# Mutating a minibinder against a DUF3858 domain-containing protein from Cytophagales

Target sequence: MPTGYEVEELPKSAAITLPDNGGRFQYVVAPTAGGLQVVSRISFNKAAYSAEEYANLREFYSLIVAKHAERIVLKKKL

Starting binder: QFIRVHLTQAEFERLAREEARAAGEEPDDDVLSHSAFGGSQSLVEAVYRRVVDASENGRPHPPVPIELELILDLNPN

Computed backbone of the complex, before any changes:
Amino acid sequence: MPTGYEVEELPKSAAITLPDNGGRFQYVVAPTAGGLQVVSRISFNKAAYSAEEYANLREFYSLIVAKHAERIVLKKKL
Amino acid sequence: QFIRVHLTQAEFERLAREEARAAGEEPDDDVLSHSAFGGSQSLVEAVYRRVVDASENGRPHPPVPIELELILDLNPN
């Protein structure tokens, strides 16, 4: 964990998949030896998506955007 | 495509204060807040639009799977 600070808030890990293996979003928050690591992995697995898939694709993107905007909050120790 | 962001604690403090000032707030020396990947939104949007454009308009697209990996390392110096 960061030296001299306590973690007040972290984004939570998440995993989302599109139907028919159309894509994946994986978001991982993990401590490291000297601090903190956050990993965001996104894949779009199809060369083309059908019009019927656009609503799911748009929601998938929207959730990624929201997750990326979540904050890391550190508070100074006493 | 691969993007790695490495922030030291000092850099995290600086960015958090800059963000507070940009929002019209006084920085708090005891509490620091900063988005993990808010600065990467334009990159993610560009990839998303490429996928939609290829699907709707038959435009050339990169080979699938199209992958992004963003890594933030918050470490002491």

All structures and binding outcomes here are computer predictions, not measurements.

## Step 1: Phe12 to Ile, Leu32 to Ile, Val64 to Leu

Problem: I need a binder at least as good as the starting design. Is this variant predicted to clear that bar?

Solution: No, it falls short and is set aside. The binder's Phe12, in helix 1, rests against the target's Ile72 and Leu74, and the smaller Ile loses that hold, a plausible cost. Binder Ile32 adds packing with target Leu74, while binder Leu64 loses target Asn45.

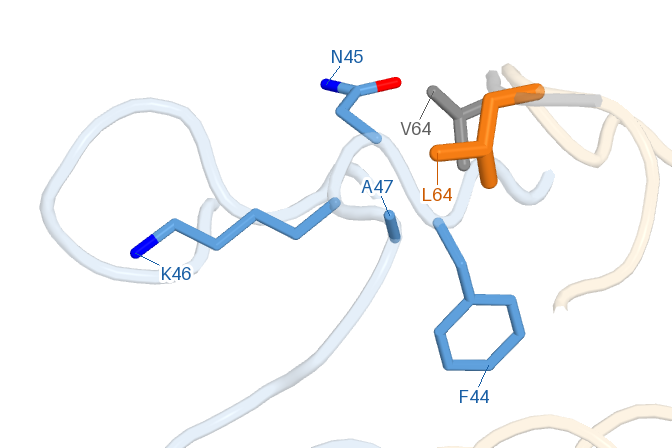
Val64 to Leu near target Asn45, Lys46 and Ala47, with the old side chain gray, the new one orange and the target's residues blue. These views use one predicted model apiece and draw its polar contacts as dashes; some don't hold up in repeat predictions, and the text doesn't count them.

## Step 2: Leu68 to Pro, Leu70 to His, Leu72 to Val

Problem: Going by the prediction, would I regret ordering this variant?

Solution: Probably; predicted binding gets far worse, with no reliable placement on the target. These leucines in binder strand 3 form backbone hydrogen bonds with target Ile42, Ser40 and Val38. Proline lacks an amide hydrogen and may break that pairing, though its effect is not isolated. The starting design stays.

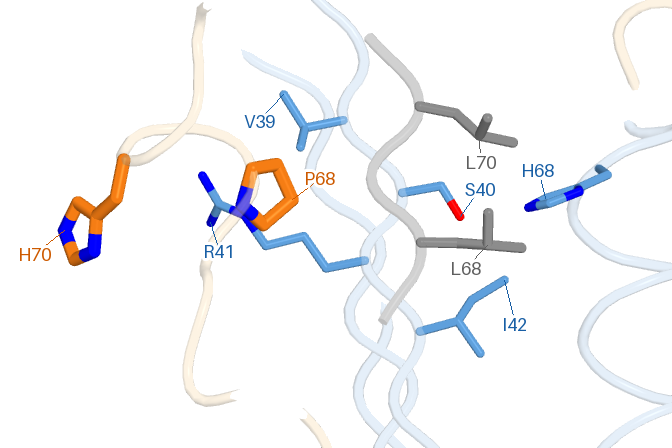
Leu68 to Pro and Leu70 to His, laid onto the earlier pose beside target Ser40 and Ile42.

## Step 3: Ala36 to Trp, Tyr48 to Leu, Val51 to Trp

Problem: Does this variant show enhanced predicted affinity over the best design so far?

Solution: No, comparable, so it is not kept. Binder Trp36 trades a backbone bond to target Glu70 for contact with target Ile72. In helix 2, Leu48 gives up the target's Leu57 and Arg58 but gains its Phe44, while Trp51 leaves that ring for the target's Lys46 and Ala47. The exchanges may cancel.

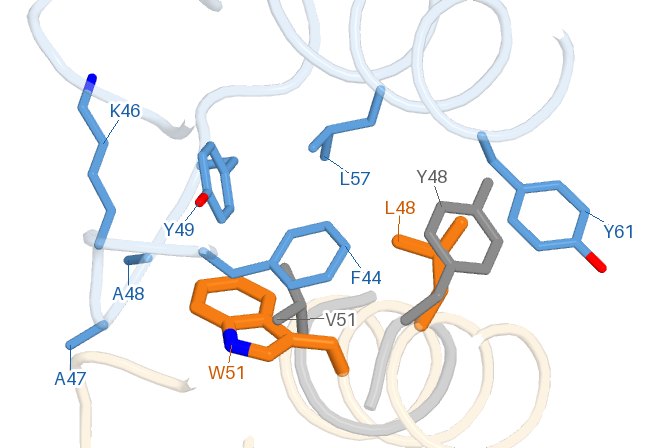
Val51 to Trp and Tyr48 to Leu near target Phe44, Tyr49 and Tyr61.

## Step 4: Glu56 to Leu, Pro65 to Thr, Leu74 to Phe

Problem: Is this variant expected to bind at least as well as the best design so far?

Solution: Yes, it surpasses it, and all three mutations carry forward. Binder strand 3 slides two residues along its partner, so Val64 takes over from Ile66 in pairing with target Phe44. Binder Thr65 meets target Arg41 instead of Asn45, and binder Phe74 bonds to target Gly34 instead of Leu36. Binder Leu56 stays against target Tyr54. Threonine suits strands better than proline and may favor the new alignment, but the credit cannot be divided.

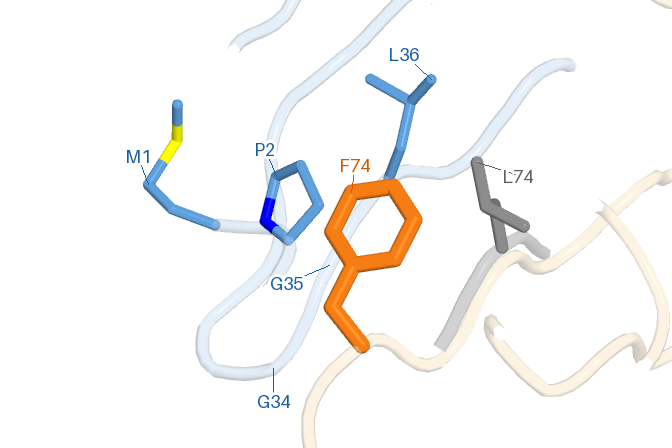
Leu74 to Phe near target Pro2, Gly34 and Leu36, with the old binder laid onto the new pose.

## Step 5: Glu45 to Pro, Tyr48 to Phe, Leu68 to Tyr

Problem: Would I regret this order, judging by predicted binding?

Solution: Probably; it gets worse, and the step 4 design stays. Binder Pro45 and Phe48 keep their contacts around target Tyr61, and binder Tyr68 reaches target His68. However, helix 2 loses a hydrogen bond to target Val65 and packing with target Ile42, perhaps because proline distorts it.

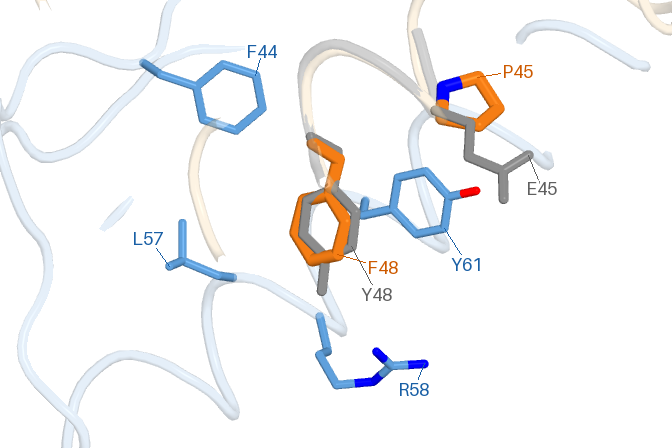
Tyr48 to Phe and Glu45 to Pro near target Leu57, Arg58 and Tyr61.

## Step 6: Glu13 to Asp, Glu19 to Leu, Ile66 to Asn

Problem: Is computed affinity enhanced over the best design so far?

Solution: No, it is greatly diminished, with no dependable bound structure, and the variant is dropped. Binder Glu13 only grazed target Tyr5, but Leu19 cannot reproduce Glu19's salt bridge with target Arg71. Binder Asn66 puts a polar group where isoleucine lay against the greasy target Ile42. Either could be costly.

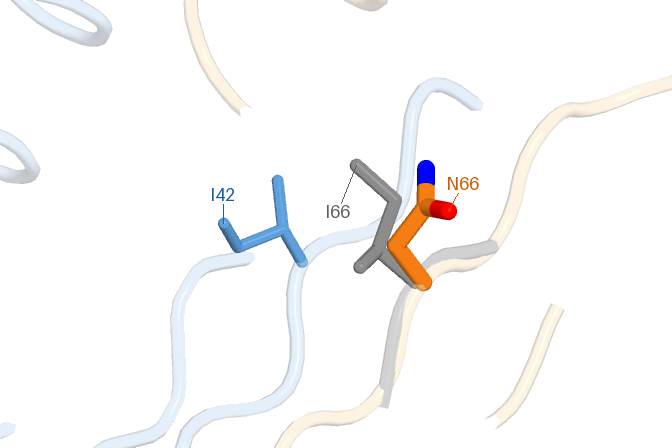
Ile66 to Asn beside target Ile42.

## Step 7: Ser35 to Pro, Gly38 to Ala, Pro60 to Glu

Problem: I need to match the best design so far. Does this variant do so in the model?

Solution: Yes, and it does better, so these mutations join those from step 4. Binder Pro35 keeps target Ala69 and adds Arg71. Binder Ala38 loses glycine's backbone bond to target His68, which now bonds to binder Gln41. Binder Glu60 still touches target Ala47. Proline may stiffen the loop and alanine may steady the start of helix 2, though neither is tested alone.

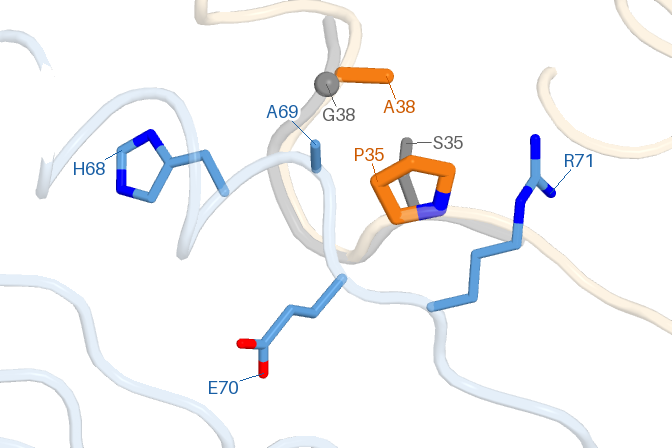
Ser35 to Pro and Gly38 to Ala near target His68, Ala69 and Arg71.

## Step 8: Ala10 to Glu, His34 to Leu, His61 to Leu

Problem: Would the predictions make me regret ordering this one?

Solution: Not really; predicted binding is essentially unchanged, and the step 7 design stays. Binder position 10 has no lasting target contact either way. Positions 34 and 61 hold the target's Ile72 and Ala47 through backbone bonds, which leucine makes just as histidine does.

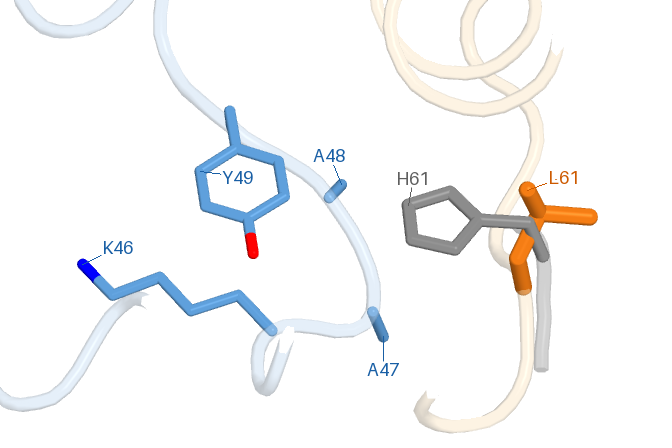
His61 to Leu near target Ala47 and Tyr49.

## Step 9: Ala36 to Phe, Ile66 to Trp, Asp73 to Gln

Problem: Does this variant show higher modelled affinity than the best design so far?

Solution: No, far lower, and it is discarded. Binder Phe36 loses alanine's contact with target Val38, while binder Gln73 gains a bond to target Gly34. Binder Trp66 still pairs with target Ile42, but its bulk may fit poorly. Since an even larger ring at 36 was tolerated in step 3, in an earlier design, position 66 is the stronger suspect.

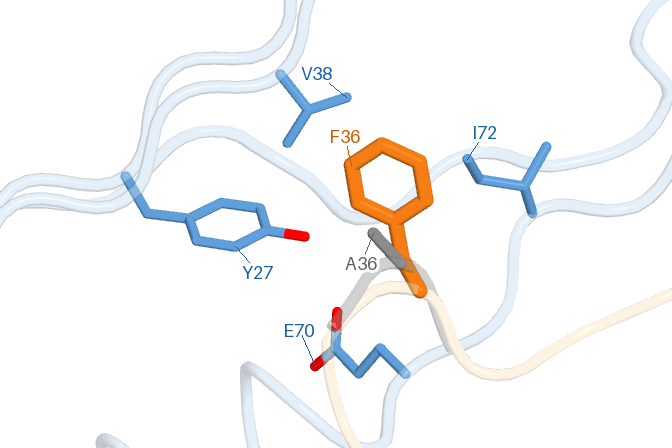
Ala36 to Phe near target Val38, Glu70 and Ile72.

## Step 10: Gln9 to Ile, Leu70 to Thr, Asp73 to Gln

Problem: The bar is the best design so far. Is this variant predicted to clear it?

Solution: No, it falls far short and is dropped. The binder shifts, losing its salt bridge to target Arg71 and backbone bond to target Lys76. Binder Ile9 now reaches target Val38 and Ile72, Thr70 keeps its backbone pairing, and Gln73 remains peripheral. Replacing Leu70 with a smaller polar residue may remove hydrophobic support for strand 3.

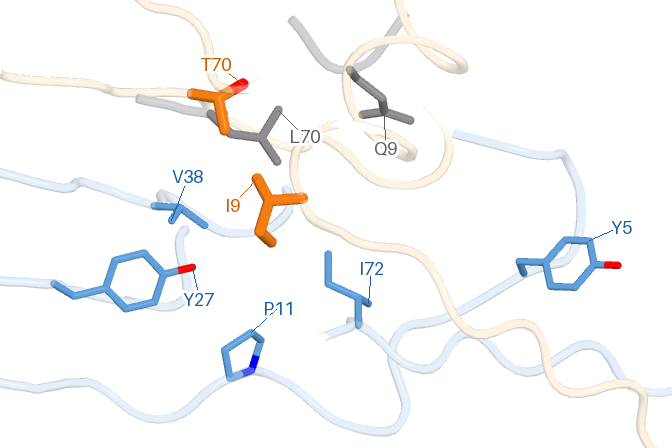
Leu70 to Thr and Gln9 to Ile near target Val38 and Ile72.

## Step 11: His34 to Trp, Glu67 to Asp, Leu72 to Tyr

Problem: Is this an order I would regret, on predicted binding?

Solution: Probably; it gets worse, so nothing is kept. Binder Trp34 and Tyr72 preserve their backbone bonds to target Ile72 and Leu36. The shorter binder Asp67 retains the salt bridge to target Arg41 but loses target Val39. These modest changes do not clearly explain the decline.

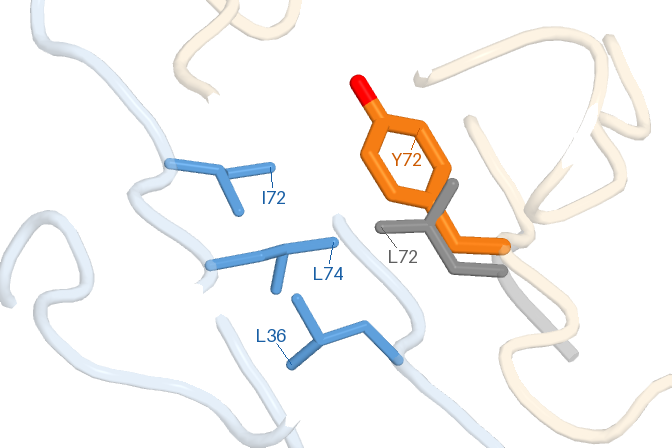
Leu72 to Tyr near target Leu36, Ile72 and Leu74.

## Step 12: Val47 to Ile, Leu56 to Ile, Ile66 to Ala

Problem: Is predicted affinity enhanced relative to the best design so far?

Solution: No, comparable, and the step 7 design stays. Binder Ile47 and Ile56 preserve hydrophobic contact with target Phe44 and Tyr54. Binder Ala66 keeps the backbone bond to target Ile42, suggesting that this position does not need a large side chain.

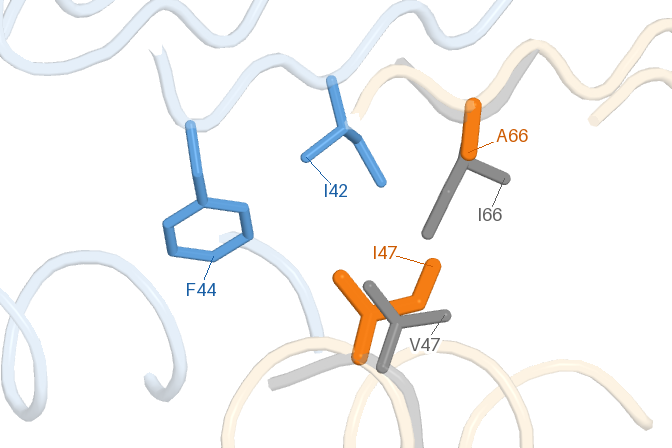
Ile66 to Ala and Val47 to Ile beside target Ile42 and Phe44.

## Step 13: His61 to Glu, Pro63 to Ser, Ile66 to Val

Problem: I want nothing weaker than the best design so far. Does this variant qualify in the model?

Solution: Yes, it matches it, without replacing it. Binder Glu61, Ser63 and Val66 keep the contacts with target Ala47, Asn45 and Ile42, respectively. As in steps 8 and 12, binder Gln41 loses its bond to target His68 without evident cost, so that bond seems dispensable.

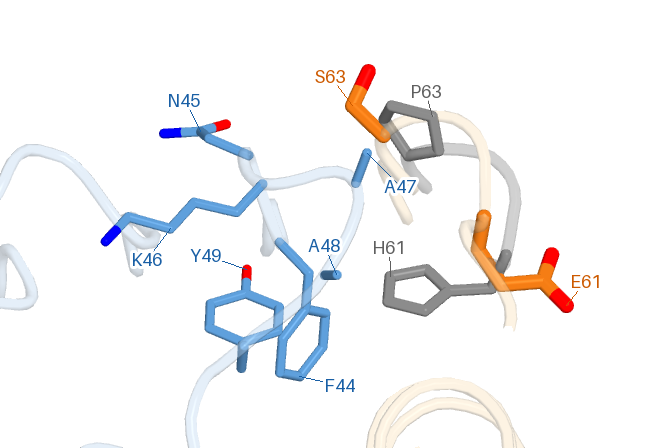
His61 to Glu and Pro63 to Ser near target Asn45 and Ala47.

## Step 14: Ile66 to Trp, Leu68 to Ile, Asp73 to Ala

Problem: Should I expect to regret ordering this variant?

Solution: Probably; predicted binding gets far worse, and it is set aside. Binder Trp66 and Ile68 keep their backbone bonds, but Ile68 loses side-chain contact with target Ser40, and binder Val64 loses packing with target Phe44. Crowding by Trp66 would fit step 9 too, although both variants also replace Asp73, which only skims the target.

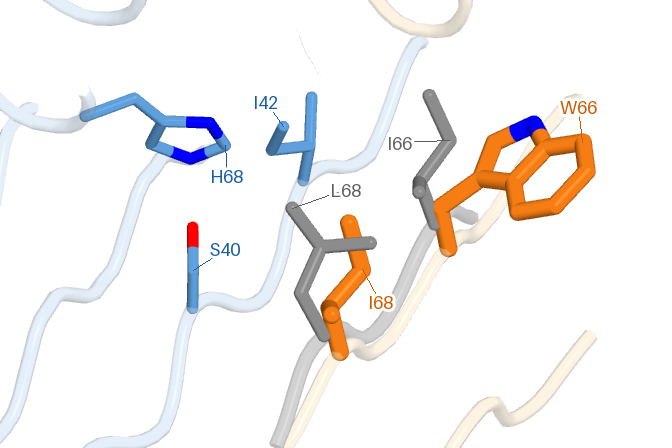
Leu68 to Ile and Ile66 to Trp near target Ser40 and Ile42.

## Step 15: Gln41 to Tyr, Glu60 to Leu, Glu67 to Lys

Problem: Does computed affinity rise above that of the best design so far?

Solution: No, it drops sharply, no convincing complex emerges, and the variant is discarded. Binder Lys67 puts a positive charge where glutamate paired with target Arg41, which may repel it. Binder Tyr41 could crowd target His68, and binder Leu60 removes a charge beside target Ala47.

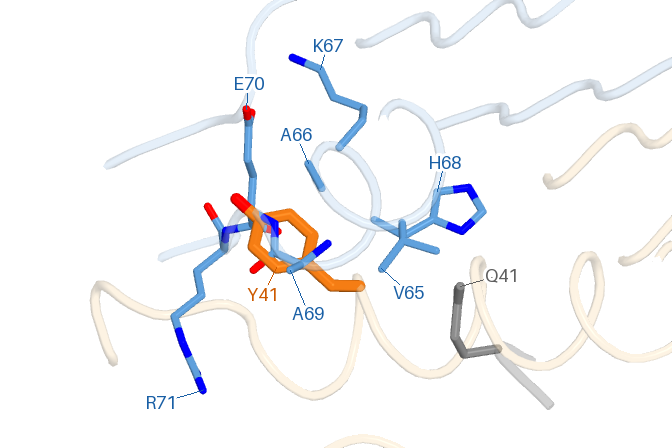
Gln41 to Tyr, laid onto the earlier pose near target Val65 and His68.

## Step 16: Phe2 to Tyr, Gln41 to Phe, Leu72 to Arg

Problem: Is this variant predicted to be at least the equal of the best design so far?

Solution: No, it falls well below and is dropped. Binder Tyr2 stays marginal, and Phe41 leans on target His68 instead of hydrogen bonding. Binder Arg72 trades side-chain contact with target Leu36 for target Leu74, which binder Phe74 loses. A charge probably suits this hydrophobic patch poorly.

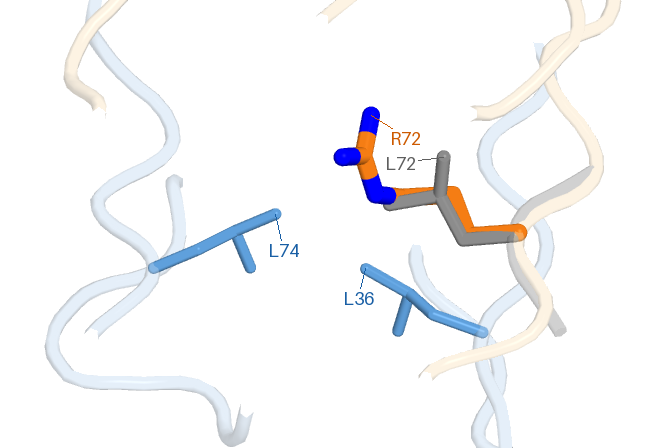
Leu72 to Arg beside target Leu36 and Leu74.

## Step 17: Ala36 to Gln, Leu68 to Val, Phe74 to Ala

Problem: Going by modelled binding, would I regret this order?

Solution: Probably; it gets worse, so the step 7 design stays. In that design, binder Phe74 covers target Tyr5, Val7, Gly35 and Leu74, whereas alanine reaches only Tyr5. Binder Val68 also loses packing with target Ser40. These losses apparently outweigh binder Gln36's new hydrogen bonds to target Tyr27 and Lys67.

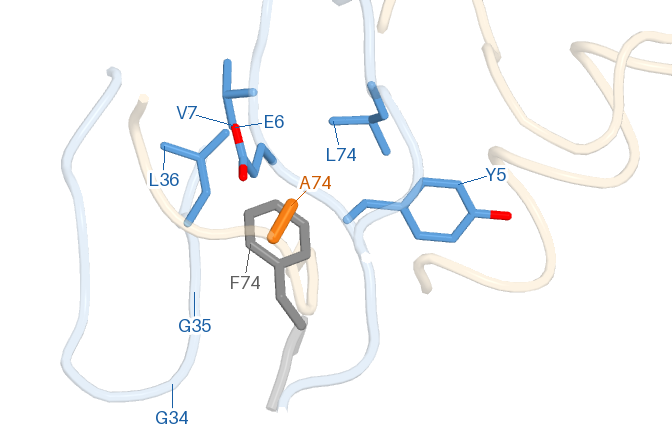
Phe74 to Ala near target Tyr5, Val7 and Leu74.

## Step 18: Phe12 to Gln, Phe37 to Leu, Glu60 to Gln

Problem: Does this variant have enhanced predicted affinity over the best design so far?

Solution: No, much diminished, and it is not kept. Binder Gln12 loses target Ile72. Binder Leu37 keeps target Val38 and gains His68, but gives up the Tyr27, Val39 and Ser40 that phenylalanine covered. Binder Gln60 still touches target Ala47. The missing aromatic rings are the likeliest cause.

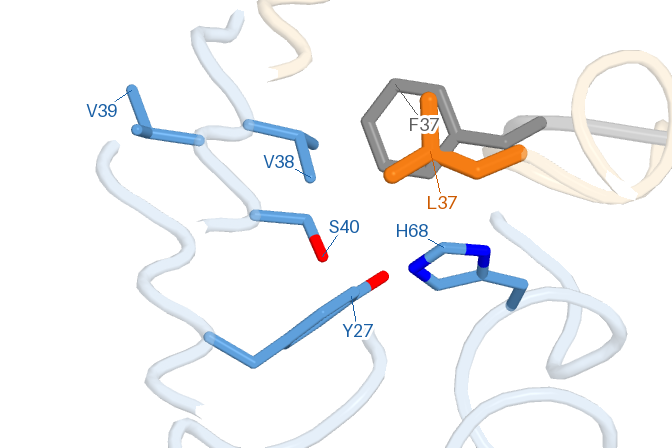
Phe37 to Leu near target Tyr27, Val38 and His68.

## Step 19: Phe12 to Tyr, Leu72 to Ala, Phe74 to Tyr

Problem: I need a binder no worse than the best design so far. Is this one expected to meet that standard?

Solution: No, it falls short and is set aside. Binder Tyr12 swaps packing against target Ile72 for a hydrogen bond to its backbone. Binder Ala72 loses side-chain contact with target Leu36, and binder Tyr74 gains that residue but loses target Val7 and Leu74. New polar bonds seem not to repay the lost hydrophobic contact.

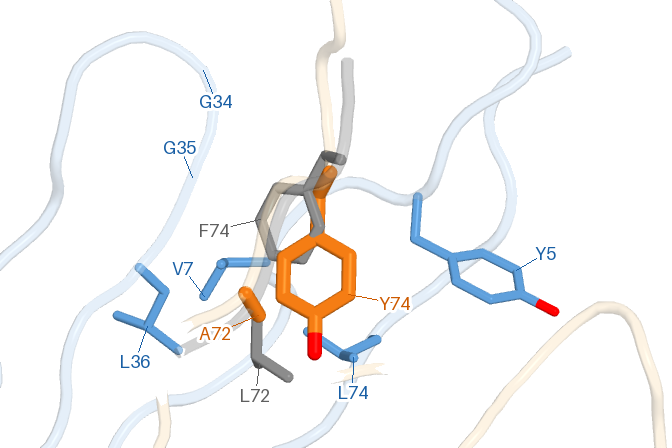
Phe74 to Tyr and Leu72 to Ala near target Tyr5, Val7 and Leu36.

## The final design

The overall best comes from step 7 and carries Ser35 to Pro, Gly38 to Ala, Glu56 to Leu, Pro60 to Glu, Pro65 to Thr and Leu74 to Phe. It is predicted to bind far better than the starting design, with a confidently modelled interface.

Final binder: QFIRVHLTQAEFERLAREEARAAGEEPDDDVLSHPAFAGSQSLVEAVYRRVVDASLNGREHPPVTIELELILDFNPN

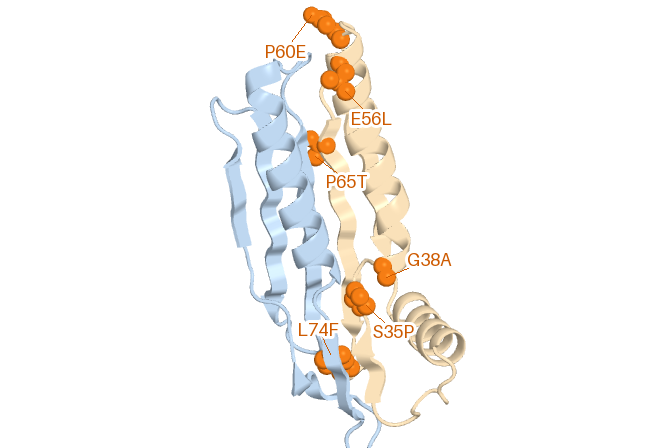
The final complex, with the target pale blue, the binder pale orange and side chains that differ from the start as orange spheres.

## What this target wants from a binder

The predictions favor backbone pairing along two target strands: binder residues 64 to 74 run beside target Phe44 to Gly34, and binder Leu32 and His34 pair with target Leu74 and Ile72. Because mutations come in groups, the side-chain preferences are inferences.

In binder strand 3, the predictions favor threonine over proline at 65, a small or medium nonpolar residue at 66, leucines at 68, 70 and 72, and Glu67 facing target Arg41. Binder Phe12, Phe37 and Phe74 suit the patches around target Ile72, Tyr27 and Val7, respectively. Helix 2 supplies hydrophobic side chains at 44, 47, 48 and 51 for the target's Ile42, Phe44 and Tyr61. Binder Pro35, Ala38 and the Glu19 salt bridge to target Arg71 are worth keeping, while binder positions 10, 61 and 63 look tolerant.

In the binder, the predictions argue against proline within strand 3 or helix 2, tryptophan or asparagine at 66, positive charge at 67 or 72, aromatic rings at 41, and smaller or more polar replacements for the phenylalanines at 12, 37 and 74.